Antibody substitutions at the surface of a chemotaxis protein

The target was a chemotaxis protein from Enterobacteriaceae, or possibly one domain of it: MEFGTWIKKRIAGEEVTLGVPREKQNLNGLILEEAIAFHIAWRERWLTALRENKGHEFDVTQVSSDAVCQVGKWIYNEGATLANHPEYEHFRILHAKFHQCAGKIVALHQKGHFLDAFAAVSNDLMPLSEEVGLSLGALLEASQR

The starting binder was an antibody Fv: VH: QVQLQESGPGLVKPSETLSLTCTVSGFSNSKLPSHWVRQAPGKGLEWLGVIFSKGTQFYNTPFTSRLTISVDTSKNQFSLKLSSVTAADTAVYYCARDDQKGILHWGQGTLVTVSS VL: EIVLTQSPDFQSVTPKEKVTITCRASQSVEDGLHWYQQKPDQSPKLLIKHADELVSGIPSRFSGSGSGTDFTLTINSLEAEDAATYYCQQEYSMILTFGQGTKLEIK

Structure prediction before any mutation:
Amino acid sequence: MEFGTWIKKRIAGEEVTLGVPREKQNLNGLILEEAIAFHIAWRERWLTALRENKGHEFDVTQVSSDAVCQVGKWIYNEGATLANHPEYEHFRILHAKFHQCAGKIVALHQKGHFLDAFAAVSNDLMPLSEEVGLSLGALLEASQR
Amino acid sequence: QVQLQESGPGLVKPSETLSLTCTVSGFSNSKLPSHWVRQAPGKGLEWLGVIFSKGTQFYNTPFTSRLTISVDTSKNQFSLKLSSVTAADTAVYYCARDDQKGILHWGQGTLVTVSS
Amino acid sequence: EIVLTQSPDFQSVTPKEKVTITCRASQSVEDGLHWYQQKPDQSPKLLIKHADELVSGIPSRFSGSGSGTDFTLTINSLEAEDAATYYCQQEYSMILTFGQGTKLEIK
């Protein structure tokens, strides 16, 4: 299955395998399937908490940061050696935008603006989540050329 | 200039399924959340549920087993199905849309009577 | 479920007077509370969002205040067209609820 097709399905919640050997999806120690799984797990942890009215348990500043999740730590450490690829900066920017969007959604929910928060999940966060995944796939492909 | 219009049968028999469609016309953002609200004769407003553009749904607790809200973006419509109706489901049914600042756009409402 | 209790249920008032309607939530809803007006045989109309934000096109005689559990809708100089039923509604939880309504009549 192509990376782009698999990423779109996985980000959308389908349980599909990529079918690519681990060594062919390794990006300076980050394995594509695992990175997408970490991204989804991070996204779903706080979305589930918001659905349960537990948005107050999250720090807006921490959620907004692109450097504290597993993928973010890789971006600013092992991943930084890929900065000669334009796809690296593109991925970094999209990942940062995703976290900023998540932080705004948590802030809306903490104010009791439930409808605004979940409208932003549907309209803004989920498309950004897909773009993050696709840009990581593009970086992996660029690193193998 | 957005307009919402409810349509469907005005009379439904007990134990059957109440089915309504809301048609959205005028310039409309299909990404807005879509609501159903009802009002029994002489009573207050009762929120039934909402569906977001990507299919996330929330239903009022008494209706979670009987209510389905769906959207058809190709027809610019959303719908309500309420199964196993009784006389207590007799009400004016409103479709409505949220524009991210509250439930701003309402249909004119349609009376549905549940009677043998 | 968050229960919203309005007071009074009914009020008969004279034009040009100040009218106050209250809404009490069974638990804190922060500022996630809205006010609607419904005239006889008409659809509801949003007046105030997020406790105190006046909706564009609504007359400035309408105002809202409060946070947490206690909220107030104020009509500062009543007009004849303000005869209606008023509802508060919360969106703090994923299950939206309305208050029971306050009917306002002109003497």

HC and LC mark the antibody's heavy and light chains, each numbered sequentially, and unmarked residues belong to the target. Every structure and outcome here was computed, and none came from a binding experiment.

The site was mostly helical. Its hydrophobic centre, Phe114, Leu115, Phe118 and Ala119, met HC His35, HC Phe52, HC Phe58, LC Met94 and LC Leu96. The light chain also covered Lys111 through His113, with LC Glu91 hydrogen-bonded to the backbone just beyond, while the heavy chain reached Ser122 and Asn123. Acidic Asp116 lay beside the centre.

The first mutant changed HC aspartate 98 to serine, in CDR-H3, and scored level with the starting design. The aspartate had rested against Leu115, close to the like charge of Asp116. Serine removed that charge but only grazed Leu115, so relief from repulsion may have been offset by lost packing.

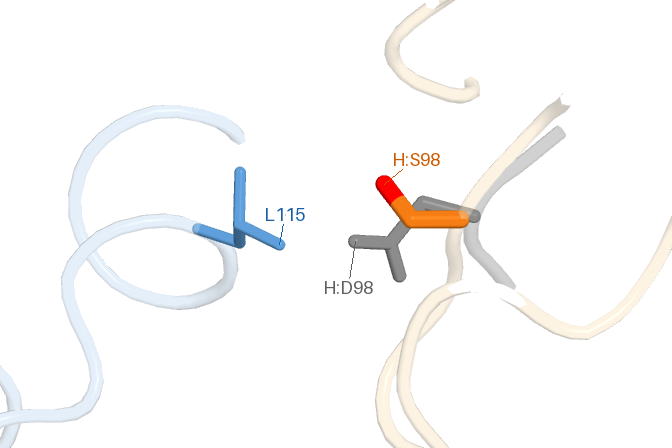
HC aspartate 98 to serine beside Leu115, with the old side chain gray, the new one orange and the target blue. Throughout, dashed lines are the polar contacts of just the one model drawn; a bond that most other predictions lack is treated as absent in the text.

Changing LC methionine 94 to serine, in CDR-L3, outperformed the start in silico and gave a new running best. Serine kept methionine's contact with Phe114 and added a backbone hydrogen bond with Asn53, in a target loop. The smaller residue probably let the two loops settle together.

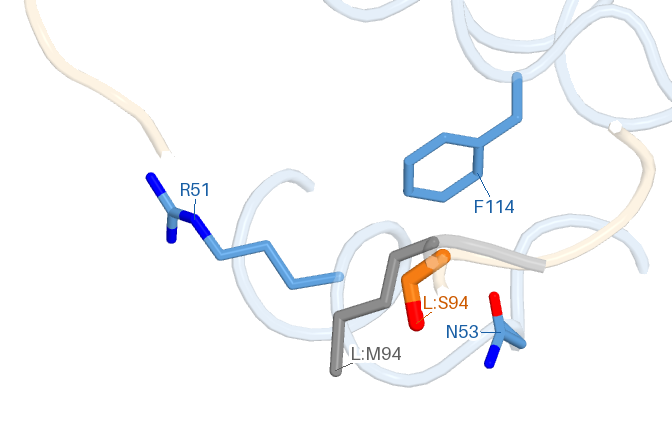
LC methionine 94 to serine, with Arg51, Asn53 and Phe114.

HC glutamine 100 to lysine, in CDR-H3, made no appreciable difference and was not kept. Glutamine had only brushed Asp116. Lysine could in principle pair with that acid, but it formed no lasting contact with the target.

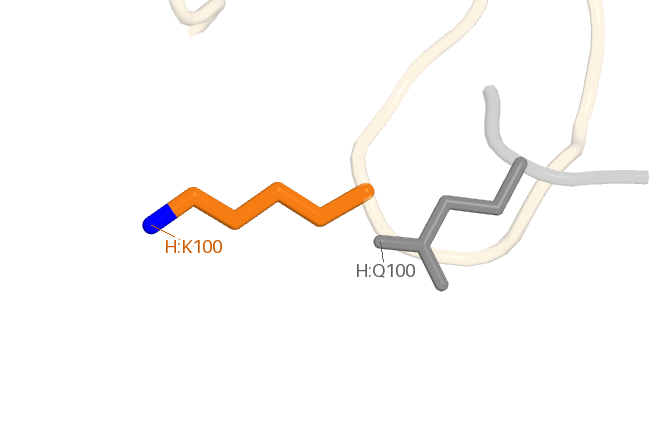
HC glutamine 100 to lysine, with the old binder laid onto the new pose and no target residue near enough to draw.

The next mutant combined HC aspartate 98 to serine, LC glutamate 30 to isoleucine in CDR-L1, and LC serine 94 to phenylalanine. It scored far below the running best. Beforehand, HC Asp98 had lightly touched Leu115, LC Glu30 had lain against Lys111, and LC Ser94 had engaged Asn53 and Phe114. Afterwards the antibody could not be placed reliably. Crowding at LC 94 or losing an acid beside Lys111 might have been responsible, but neither substitution was tested alone.

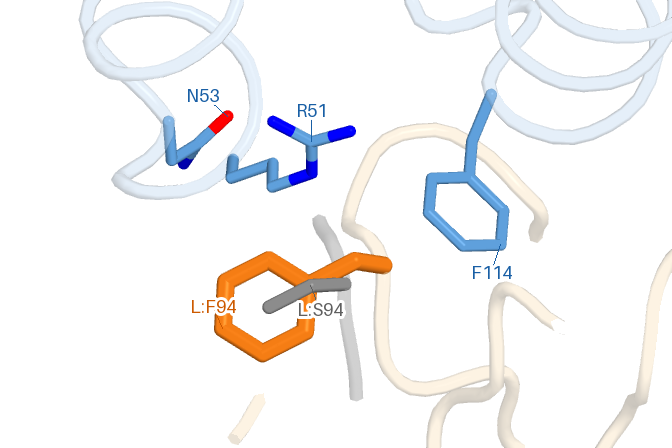
LC serine 94 to phenylalanine, with Arg51, Asn53 and Phe114.

With HC phenylalanine 58 changed to methionine, in CDR-H2, the design underperformed badly in silico. The ring had packed against Arg51, Phe114 and Phe118, and without it no trustworthy arrangement of the complex emerged. Methionine is hydrophobic too, which suggested that this patch needed the broad, rigid face of an aromatic ring.

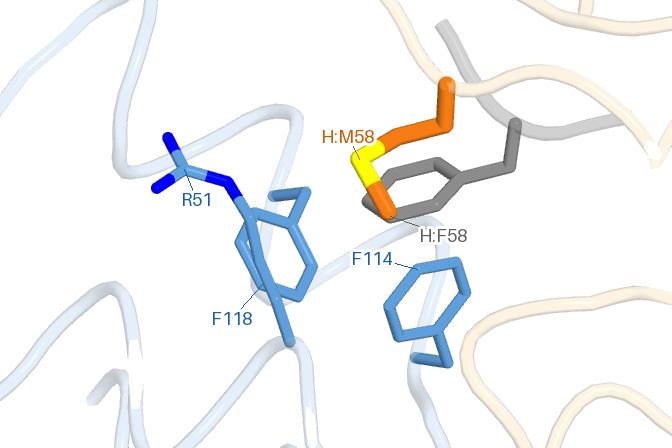
HC phenylalanine 58 to methionine, with Arg51, Phe114 and Phe118.

In the same loop, HC lysine 54 to leucine scored on a par with the running best and was set aside. Lysine had contacted Ser122, and leucine reached Met126 as well. However, the hydrogen bonds from HC Lys31 and HC Ser53 to Asn123 disappeared, perhaps cancelling the gain.

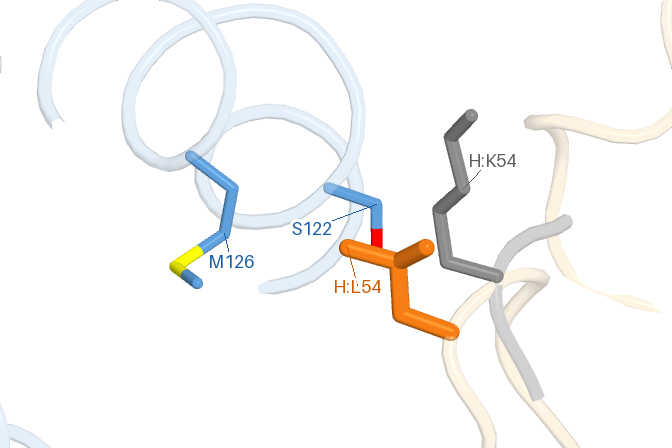
HC lysine 54 to leucine, with Ser122 and Met126.

HC glutamine 100 to arginine left the ranking essentially unchanged, so glutamine stayed. A glancing contact with Asp116 gave way to an equally faint one with Asn123, and the positive charge found no salt bridge.

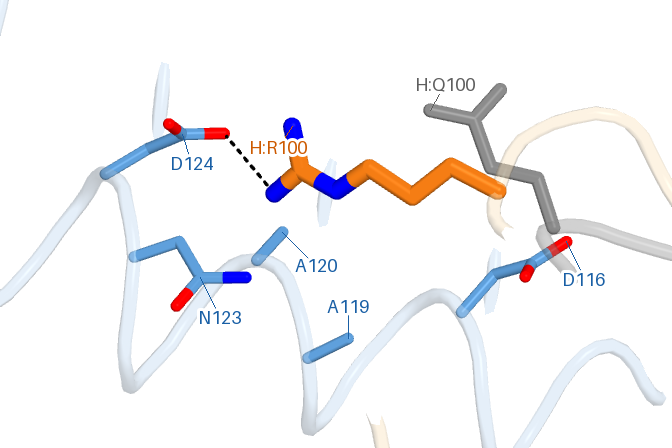
HC glutamine 100 to arginine, with Asp116, Ala119, Ala120, Asn123 and Asp124.

One position along CDR-H3, HC lysine 101 to glycine scored above the running best and was carried forward. Lysine had hardly reached Asp116, whereas glycine made a backbone hydrogen bond with it, and HC Asp98 now packed against Leu115. Glycine allows backbone shapes that other residues resist, which may have brought the loop closer to the helix.

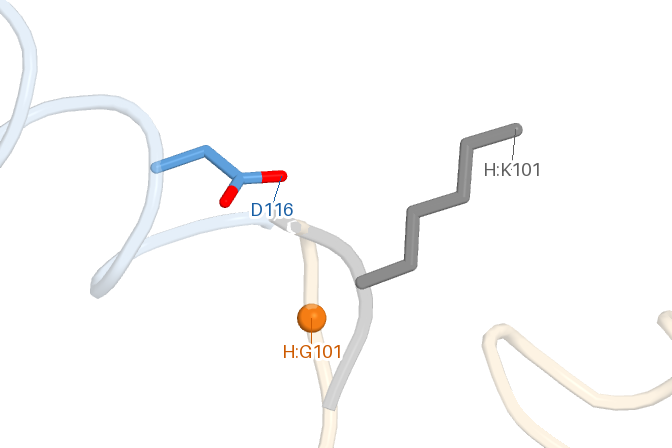
HC lysine 101 to glycine, with Asp116.

Another mutant joined HC lysine 54 to histidine, LC glycine 32 to glutamate and LC leucine 96 to arginine, and it underperformed the running best in silico by a wide margin. HC Lys54 had contacted Ser122, LC Gly32 in CDR-L1 had skimmed Lys111 and Gly112, and LC Leu96 in CDR-L3 had leaned on Leu115. The new complex was too uncertain to read. Burying a charge against Leu115 was one plausible cause, though the three effects could not be separated.

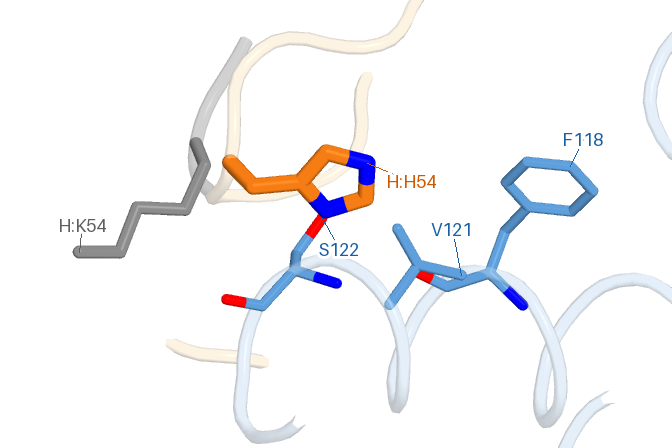
HC lysine 54 to histidine, with the mutant laid onto the earlier design's pose near Phe118, Val121 and Ser122.

HC lysine 54 to leucine then came up again, now alongside HC Gly101. This time it scored above the running best and was kept. Leucine again added Met126 to the Ser122 contact, but the hydrogen bonds to Asn123 survived. The extra hydrophobic packing apparently paid off when it cost nothing nearby.

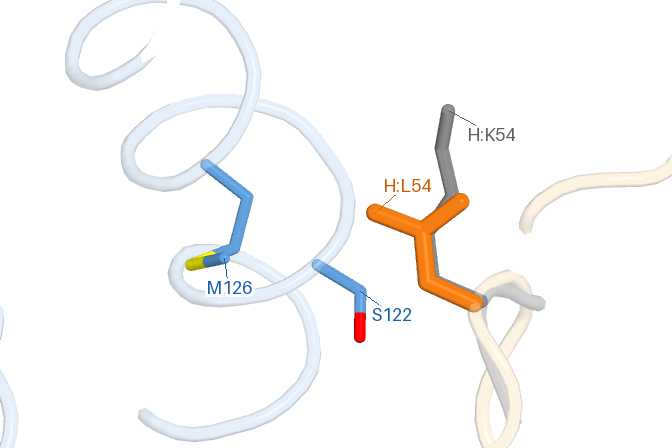
HC lysine 54 to leucine in the design carrying HC Gly101, with Ser122 and Met126.

On this background, HC glutamine 100 to lysine scored about even with the running best and was dropped. Both side chains merely grazed Asp116, suggesting that the position was too peripheral for its charge to matter.

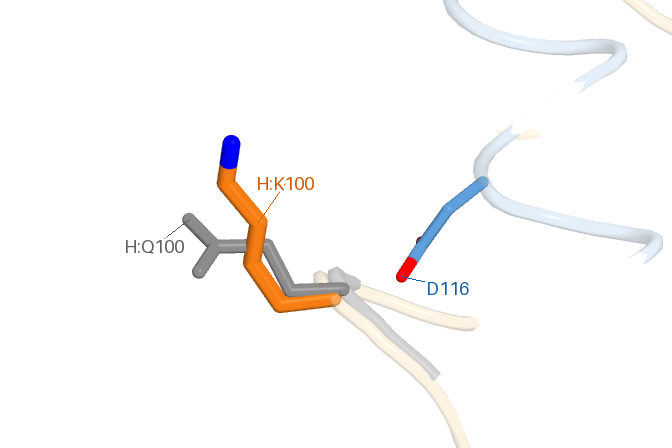
HC glutamine 100 to lysine, with Asp116.

Together, HC glutamine 57 to threonine, HC aspartate 98 to serine and LC isoleucine 95 to serine outperformed the running best in silico, and all three were retained. Neither HC 57 in CDR-H2 nor LC 95 in CDR-L3 held a steady target contact before or after. Serine at HC 98 loosened the contact with Leu115 but removed an acid near Asp116, and LC Glu91 no longer sat close to that charge either. Reduced repulsion may have helped. Yet the HC 98 substitution alone had been neutral in the starting design, so the credit belonged to the group.

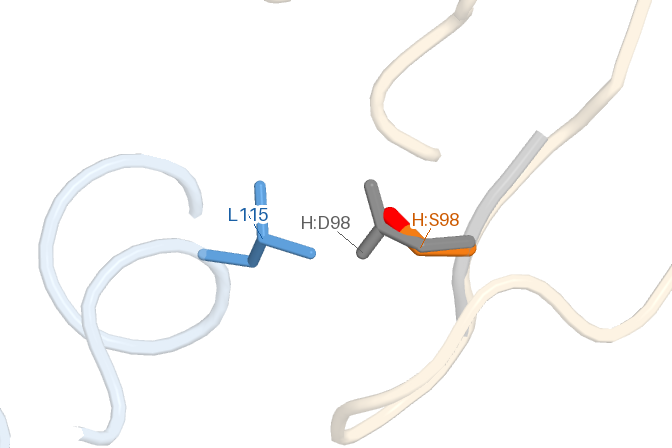
HC aspartate 98 to serine within the triple mutant, with Leu115.

Enlarging HC phenylalanine 52 to tryptophan, in CDR-H2, gave a mutant that scored far below the running best. Both rings packed against Leu115, Phe118 and Ala119. With tryptophan, though, HC Lys31 and HC Ser53 lost their hydrogen bonds to Asn123, and LC Glu91, while gaining contact with Phe114, was again near Asp116. The bulkier ring seemed to shift the fit across both chains.

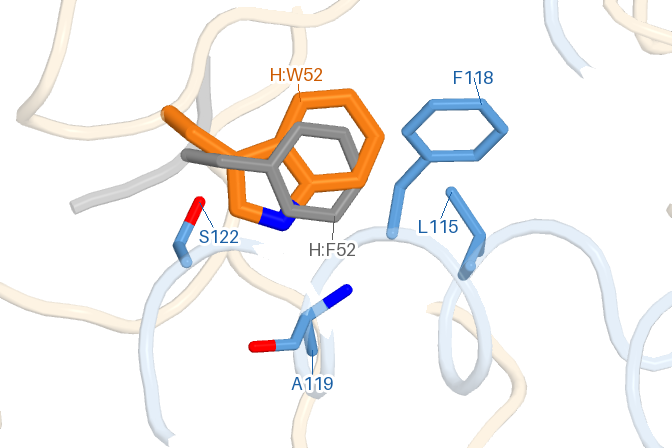
HC phenylalanine 52 to tryptophan, with Leu115, Phe118, Ala119 and Ser122.

LC glutamate 91 to tyrosine, in CDR-L3, underperformed severely in silico. Glutamate had packed against His113 and Leu115 and hydrogen-bonded to the backbone of Phe114 and Leu115. Tyrosine lay against Phe114 and Leu115 without those bonds, and LC Ser94 also lost its bonds to Asn53. A carboxylate suits the exposed backbone amides at the start of a helix, a role the ring probably could not fill.

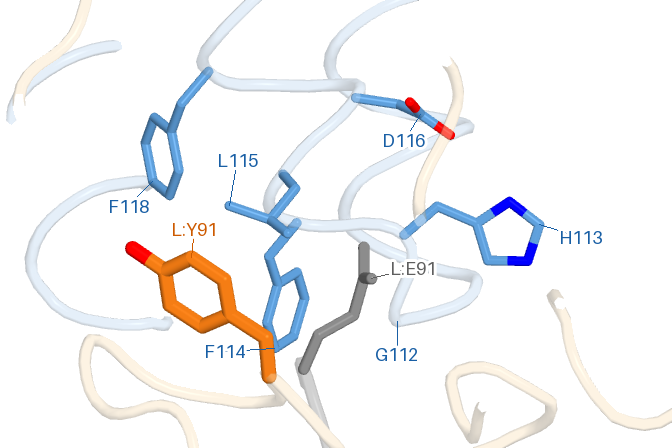
LC glutamate 91 to tyrosine, with Gly112, His113, Phe114, Leu115, Asp116 and Phe118.

The best design overall carried HC Leu54, HC Thr57, HC Ser98, HC Gly101, LC Ser94 and LC Ser95. It scored far above the start, with a confidently predicted interface, and its sequence was: VH: QVQLQESGPGLVKPSETLSLTCTVSGFSNSKLPSHWVRQAPGKGLEWLGVIFSLGTTFYNTPFTSRLTISVDTSKNQFSLKLSSVTAADTAVYYCARSDQGGILHWGQGTLVTVSS VL: EIVLTQSPDFQSVTPKEKVTITCRASQSVEDGLHWYQQKPDQSPKLLIKHADELVSGIPSRFSGSGSGTDFTLTINSLEAEDAATYYCQQEYSSSLTFGQGTKLEIK

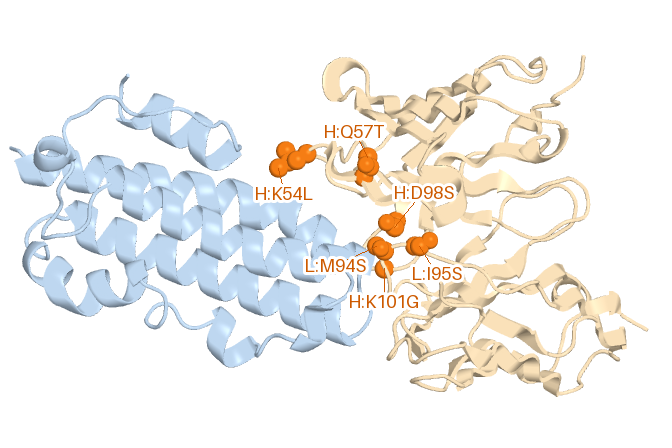
The final complex, with the target pale blue, the binder pale orange and side chains that differ from the start as orange spheres.

What did this target want from a binder? The predictions favored a closely fitted hydrophobic centre, with phenylalanines at HC 52 and HC 58 covering the patch around Phe118, and HC His35 and LC Leu96 flanking Leu115. Around it they favored hydrogen bonds: glutamate at LC 91 to the target backbone, a small serine at LC 94 to Asn53, glycine at HC 101 to Asp116, and HC Lys31 and HC Ser53 to Asn123. Leucine at HC 54 was preferred for reaching Met126 when the Asn123 bonds held, and less negative charge near Asp116 may also have been useful.

The predictions gave no reward for a positive charge at HC 100. They argued against tryptophan at HC 52, methionine at HC 58, and trading the hydrogen bonds of LC Glu91 for aromatic bulk.